The target is a stabilization protein from Hyphomicrobiales.

Target sequence: MKIRFTRPALTDLAVLTEYIAARSPQGARHVRQRIKDALDHLSDYPMLGKQTDDPTIRRLTTIPYPYLIFYEVTDAAIIVHAVRHSARDPGSMPDA

Starting minibinder sequence: QPKTVEEARREVEAFIEKPGEETAEELMDRLYEEARESGGFTSEILRVLGLLFLSLLGVDYYDQ

A model of the two together, with the target as the first chain:
């Protein structure tokens, strides 16, 4: 199934890795790969995430480093609305 | 900010059209560093970096 990102979700991707990239370019690359792997699974299993209080929005938690992917499943595509760090917005990353 | 937003967008668009010697990750690392050195991450530069990230993922974006 095709995956699309809203403009806010696009910005979330960059913000999410900005903090790590300043300290560890390799760490940022690992995070990007983690998100890619999660999206590949989501493409095959659109209902993998838990339904939120909004019945149209699902939340996928990545493992072992927990990112939250908020998405909607339509007839044609999976639409990613937000990507967040589970503990907090930027600045809550573990030390290297 | 600054001189780099329009230039960064052009570099990312050129990379997507015809990747050169630089990998997507190398370009991303460089653009992050240039933005940091230029005094910040405006919403425009973050959007440009996000587009490059999407090219790595092989996905489209959805306008609003």
């Amino acid at each position: 199934m095709k995956i699309r990102f809203t403009r806010p979700a696009l910005t979330d991707l960059a913000v999410l890795t900005e903090y790590i990239a300043a300290r560890s370019p390799q760490g940022a690359r690992h995070v990007r790969q983690r998100i890619k792997d999660a999206l590949d699974h989501l493409s095959d299993y659109p209902m993998l995430g838990k339904q939120t209080d909004d019945p149209t929005i699902r939340r996928l938690t990545t493992i072992p480093y927990p990112y939250l992917i908020f998405y909607e499943v339509t007839d044609a595509a999976i639409i990613v609305h937000a990507v967040r760090h589970s503990a907090r917005d930027p600045g809550s990353m573990p030390d290297a | 900010q600054p001189k780099t937003v329009e230039e960064a967008r052009r570099e990312v668009e050129a990379f997507i059209e015809k990747p050169g010697e630089e990998t997507a990750e190398e370009l991303m690392d460089r653009l992050y560093e240039e933005a940091r050195e230029s005094g910040g991450f405006t919403s425009e530069i973050l959007r440009v970096l996000g587009l490059l990230f999407l090219s790595l993922l092989g996905v489209d974006y959805y306008d609003q």

Every structure and binding effect described here is computed rather than measured.

Trial 1 swaps the binder's valine 48 to leucine, phenylalanine 53 to tryptophan and aspartate 60 to glutamate. In helix 3, Val48 has no lasting target contact, while Phe53 rests against target Leu13, Arg32 and Ile35. Asp60, in the binder's strand, forms a salt bridge with target Lys2. Given these swaps, the model expects improved binding, and the variant becomes the baseline. Trp53 adds contact with target Thr17, and Glu60 adds a salt bridge to target Arg4 and backbone hydrogen bonds to Ile3 and Phe5, though some contacts elsewhere lapse. The larger ring and the extended strand pairing may both help, but their effects cannot be separated.

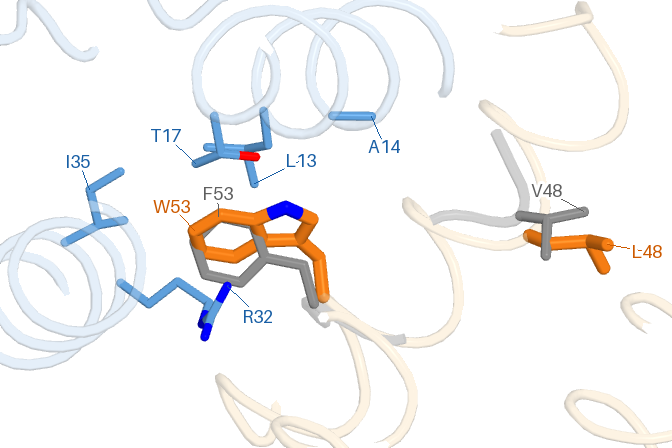
Phenylalanine 53 to tryptophan and valine 48 to leucine, with old side chains gray, new ones orange, and target Leu13, Thr17, Arg32 and Ile35 blue. Each close-up shows one of several predicted models, with close polar atoms joined by dashes; the text goes by what most predictions agree on, which may be fewer bonds.

Trial 2 swaps glycine 50 to serine and tryptophan 53 back to phenylalanine. Gly50, in helix 3, grazes target Leu10 and Ala14, and Trp53 covers target Leu13, Thr17, Arg32 and Ile35. Compared with the baseline, the variant's predicted binding is worse. It cannot be placed reliably on the target, so crowding at 50 and lost packing at 53 are only possibilities.

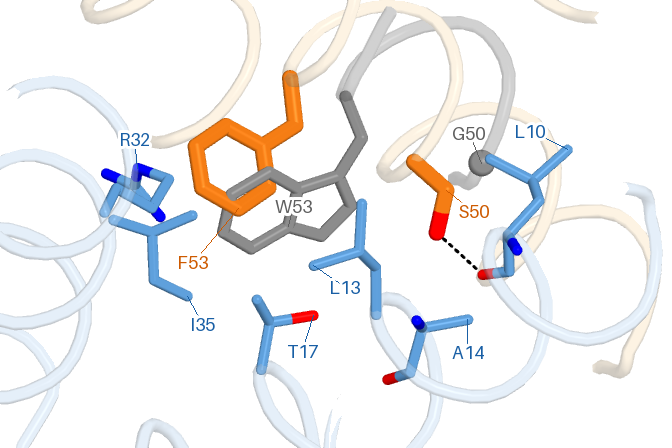
Tryptophan 53 to phenylalanine and glycine 50 to serine, with target Leu10, Leu13, Ala14 and Arg32.

Trial 3 swaps leucine 46 to tyrosine in helix 3, where the leucine lies against target Ala14 and Val15. Introduced into the baseline, the swap produces a predicted loss in binding. The bound arrangement is uncertain, leaving no contacts to explain the loss.

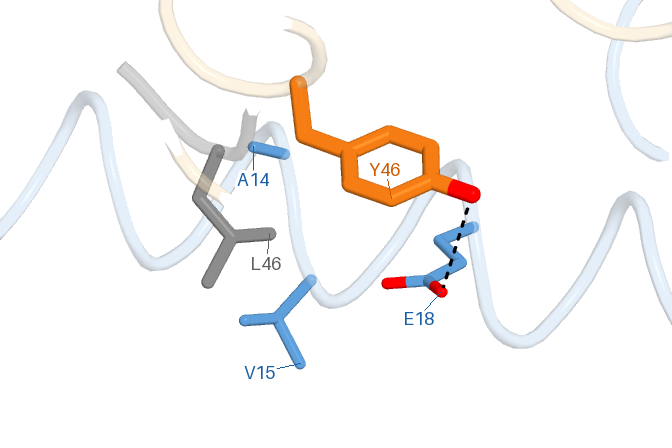
Leucine 46 to tyrosine, with target Ala14, Val15 and Glu18.

Trial 4 examines phenylalanine 41 to histidine, at a loop position that leans on target Glu18. Modelled binding is greatly diminished, and no dependable complex emerges. The smaller, more polar ring may cover the glutamate's carbon chain less well.

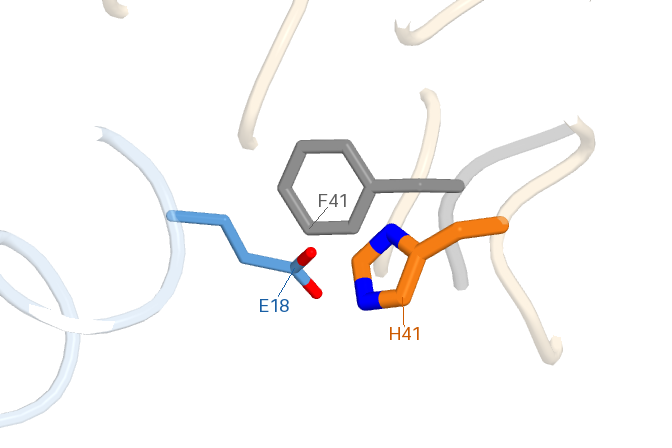
Phenylalanine 41 to histidine, with target Glu18.

Trial 5 swaps leucine 49 to isoleucine in helix 3, where the leucine only brushes target Ala14. With this swap, the binder is predicted to hold the target more firmly, and Ile49 joins the baseline. It now packs against that alanine, probably because branching nearer the backbone suits so short a partner.

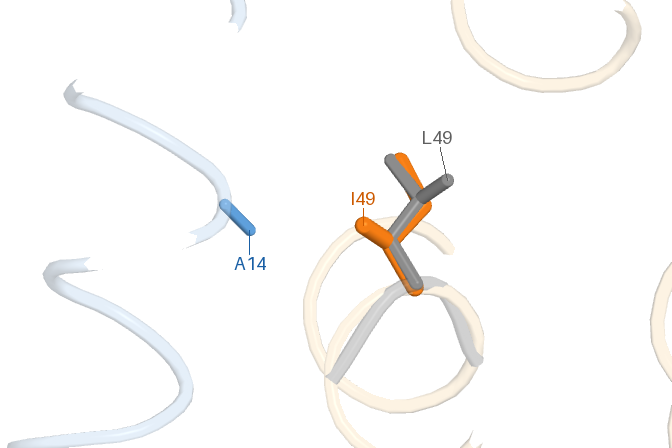
Leucine 49 to isoleucine, with target Ala14.

Trial 6 swaps phenylalanine 41 to tyrosine, arginine 47 to tyrosine, glycine 50 to aspartate and leucine 54 to serine. Phe41 touches target Glu18. Along helix 3, Arg47 sits against the like-charged target Arg7, while Gly50 skims target Leu10 and Leu54 presses on it. The variant shows a large loss in predicted affinity and has no well-defined placement. Putting charged and polar groups beside the target's leucine is a plausible cause, though no swap is isolated.

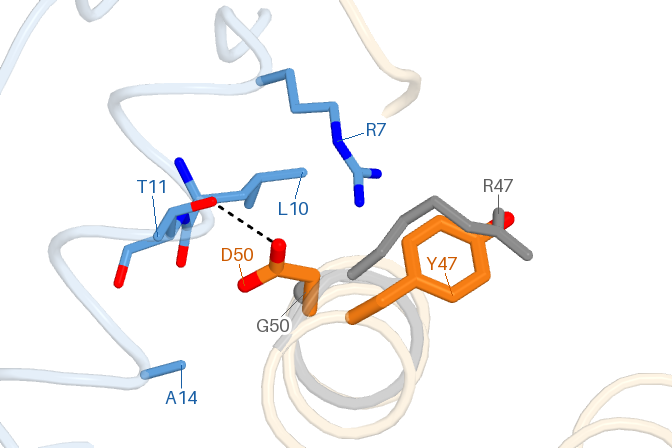
Glycine 50 to aspartate and arginine 47 to tyrosine, with target Arg7, Leu10, Thr11 and Ala14.

Trial 7 swaps arginine 36 to glutamine, glycine 50 to alanine, tryptophan 53 to arginine and leucine 54 to arginine. Arg36, in helix 2, touches target Ala22. Gly50 and Leu54 face target Leu10, and Trp53 occupies the patch around target Leu13 and Arg32. Given these swaps, the model expects much weaker binding and cannot settle on a complex. The new arginines likely suit neither the nonpolar surface nor the target's nearby positive charge.

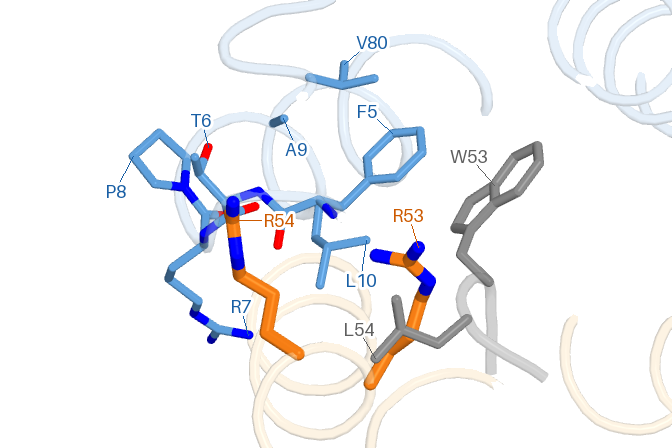
Tryptophan 53 to arginine and leucine 54 to arginine, overlaid on the earlier design's pose, with target Phe5 through Leu10 and Val80.

Trial 8 swaps only leucine 54 to valine, shortening a side chain that meets target Leu10. Set against the baseline, its computed binding is worse. Val54 keeps that contact, binder Asp63 gains a salt bridge to target Arg7, and binder Glu25 loses touch with target Arg29. These mixed changes do not clearly explain the result.

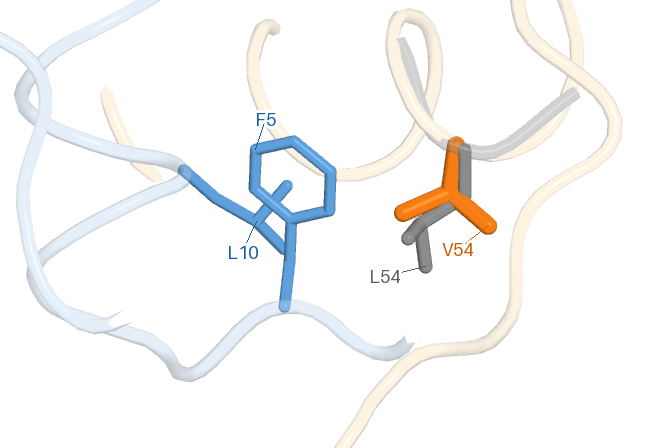
Leucine 54 to valine, with target Phe5 and Leu10.

Trial 9 swaps glycine 50 to alanine, at a position that scarcely reaches target Leu10. Introduced alone, the swap produces a loss in predicted binding. Ala50 packs against that leucine, but the binder's helix 2 gives up contacts with target Ala22 and Arg29 and a hydrogen bond to the backbone of Ala14. Even a methyl group may act as a wedge here.

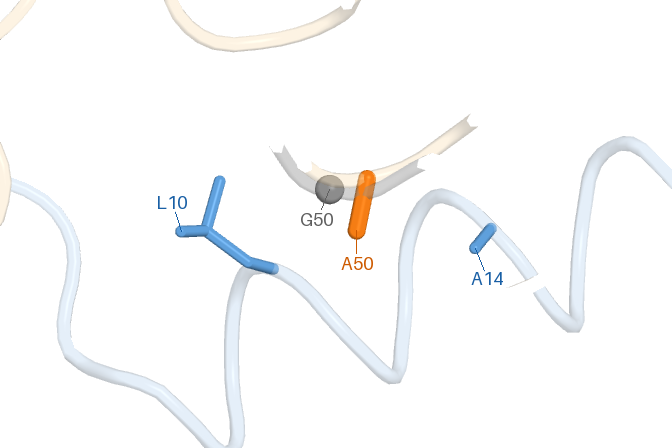
Glycine 50 to alanine, with target Leu10 and Ala14.

Trial 10 examines phenylalanine 41 to isoleucine, isoleucine 49 to tyrosine, leucine 57 to phenylalanine and glutamate 60 to threonine. Phe41 and Ile49 touch target Glu18 and Ala14, respectively. Leu57, in helix 3, nestles among target Phe5, Lys36 and Leu39, and Glu60 pairs with the target strand and its Lys2 and Arg4 charges. Predicted binding is sharply diminished, with no trustworthy bound structure. Excess bulk at 49 and 57, or the loss of the ring at 41 or the charge at 60, could each contribute.

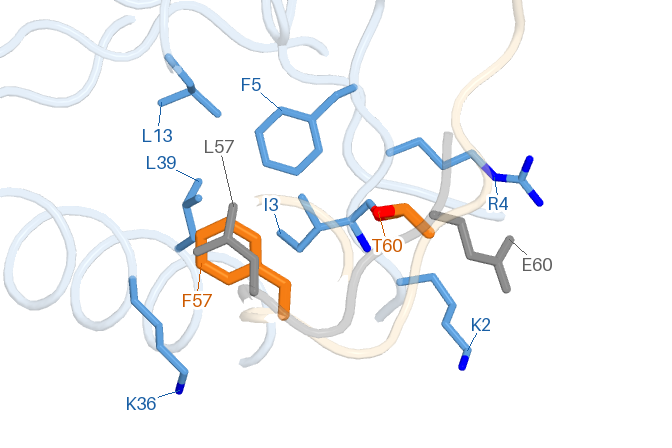
Leucine 57 to phenylalanine and glutamate 60 to threonine, with target Lys2, Arg4, Phe5, Lys36 and Leu39.

Trial 11 combines leucine 46 to tyrosine with glycine 50 to alanine. Leu46 rests on target Ala14 and Val15, and Gly50 grazes target Leu10. With both swaps, the binder is expected to hold the target far less firmly. Its placement is unresolved, but the loss exceeds that of Ala50 alone, suggesting that tyrosine adds a penalty in this setting.

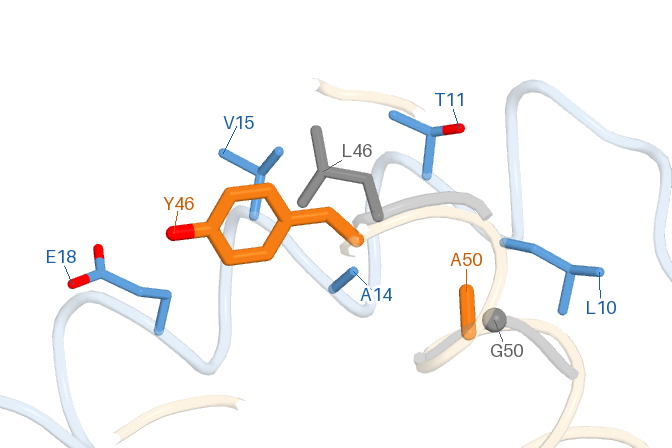
Leucine 46 to tyrosine and glycine 50 to alanine, overlaid on the earlier design's pose, with target Leu10, Ala14, Val15 and Glu18.

Trial 12 pairs leucine 54 to valine with tyrosine 61 to isoleucine. Both old residues touch target Leu10, and Tyr61, in the binder's strand, also touches target Arg7. The variant gains predicted affinity and becomes the baseline. Both new residues keep the same partners, and the changes elsewhere resemble those of trial 8. Since Val54 alone fares worse, Ile61 makes the difference, perhaps by fitting more snugly beside the valine, although the contacts do not show why.

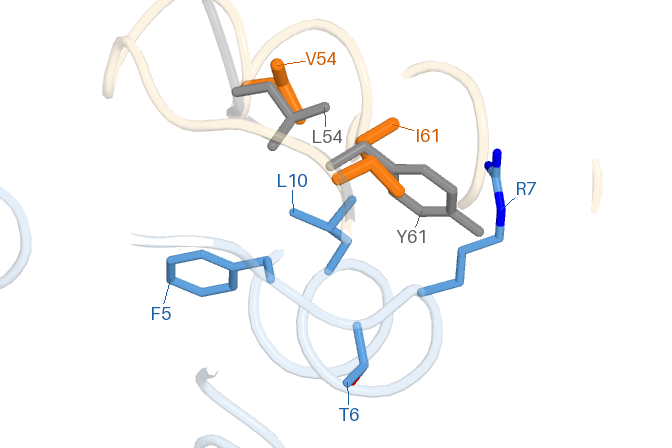
Tyrosine 61 to isoleucine and leucine 54 to valine, with target Phe5, Thr6, Arg7 and Leu10.

Trial 13 swaps leucine 46 to tyrosine in this baseline, where Leu46 still lies against target Ala14 and Val15. Given the swap, the model expects improved binding, and it is carried forward. Tyr46 keeps both partners and reaches target Glu18, adding packing and a hydrogen bond. The same swap loses in trial 3, so its value appears to depend on the background, which has since acquired Ile49, Val54 and Ile61. These may seat the helix in a way that accommodates the ring.

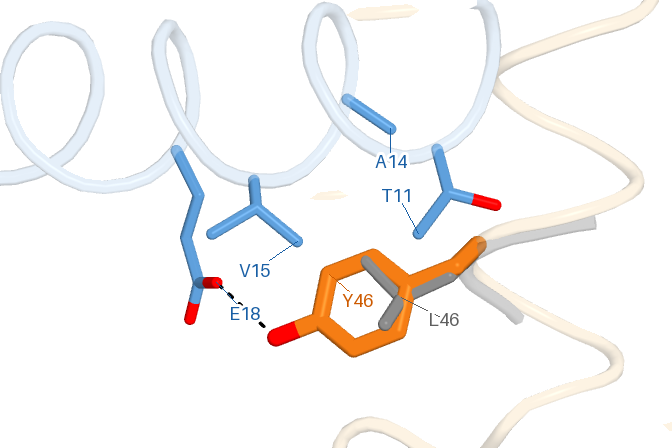
Leucine 46 to tyrosine, with target Thr11, Ala14, Val15 and Glu18.

Trial 14 swaps glycine 20 to aspartate, tyrosine 32 to valine, alanine 35 to serine and serine 43 to proline. Tyr32, in helix 2, hydrogen-bonds to target Thr17 and the Ala14 backbone and touches target Glu18 and Ala21. The others, in a loop, helix 2 and helix 3 respectively, make no persistent target contact. Compared with the baseline, predicted binding is better, and all four swaps are kept. Val32 only grazes the target, while binder Trp53 now hydrogen-bonds to target Thr17 and reaches Val31, and binder Leu57 reaches target Ile35. Binder Glu25 loses its salt bridge to target Arg32. Removing the tyrosine may free the threonine for the tryptophan, but the other swaps could matter through the binder's fold.

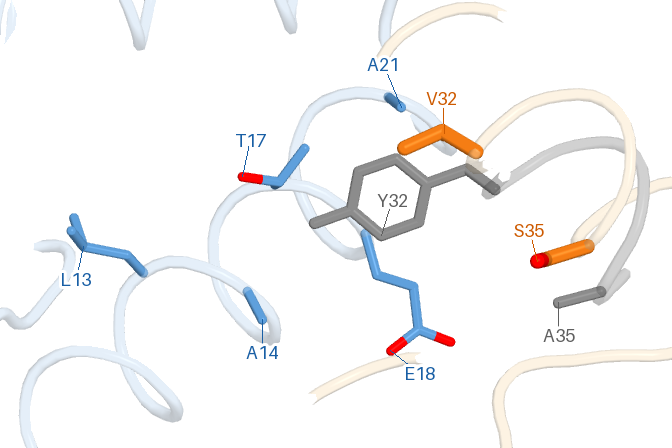
Tyrosine 32 to valine and alanine 35 to serine, with target Ala14, Thr17, Glu18 and Ala21.

Trial 15 swaps methionine 28 to serine in helix 2, where the methionine lies along target Arg32. Introduced into the baseline, it produces a large predicted loss in binding. Ser28 hydrogen-bonds to that arginine, but binder Glu25 stops packing against it. The new bond apparently cannot replace nonpolar cover for the arginine's long side chain.

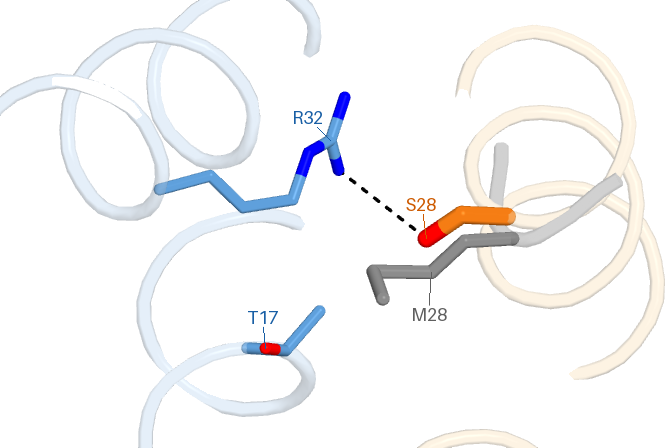
Methionine 28 to serine, with target Thr17 and Arg32.

Trial 16 examines glutamate 26 to arginine, at a helix 2 position without regular target contact. Computed binding is diminished. Arg26 brushes target Arg29, and although binder Glu25 gains salt bridges to target Arg29 and Arg32, some packing on target Val31 and Arg32 disappears. Positive charge near those arginines may unsettle the fit.

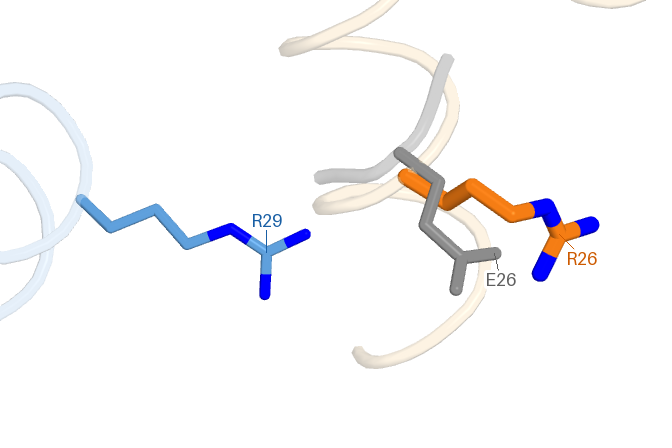
Glutamate 26 to arginine, with target Arg29.

The best design overall comes from trial 14, with a confidently modelled interface and far better predicted binding than the start. Its new residues are Asp20, Val32, Ser35, Pro43, Tyr46, Leu48, Ile49, Trp53, Val54, Glu60 and Ile61.

Final sequence: QPKTVEEARREVEAFIEKPDEETAEELMDRLVEESRESGGFTPEIYRLIGLLWVSLLGVEIYDQ

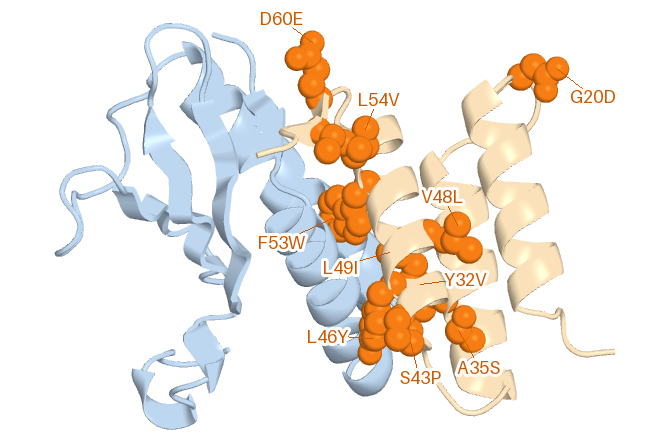
The final complex, with the target pale blue, the binder pale orange and side chains that differ from the start as orange spheres.

The predictions favor a binder whose helix 3 presents a closely fitted, mostly nonpolar face: Ile49 on target Ala14, Trp53 among target Leu13, Thr17, Val31, Arg32 and Ile35, and Leu57 against target Phe5, Ile35, Lys36 and Leu39. Beside target Leu10, they favor glycine at 50, and Val54 when Ile61 accompanies it. At target Glu18 they favor Phe41, joined by Tyr46 only in the later background.

In the favored models, the binder's strand pairs with the target's through Glu60 and Tyr62, while acidic Glu60 and Asp63 meet target Arg4 and Arg7. Target Arg32 takes both a salt bridge from binder Asp29 and packing from the long, nonpolar Met28. The predictions disfavor adding a side chain at 50, histidine at 41, serine at 28 and arginine at 26. On the weaker evidence of combined swaps, they also disfavor charged or small polar residues at 53 and 54.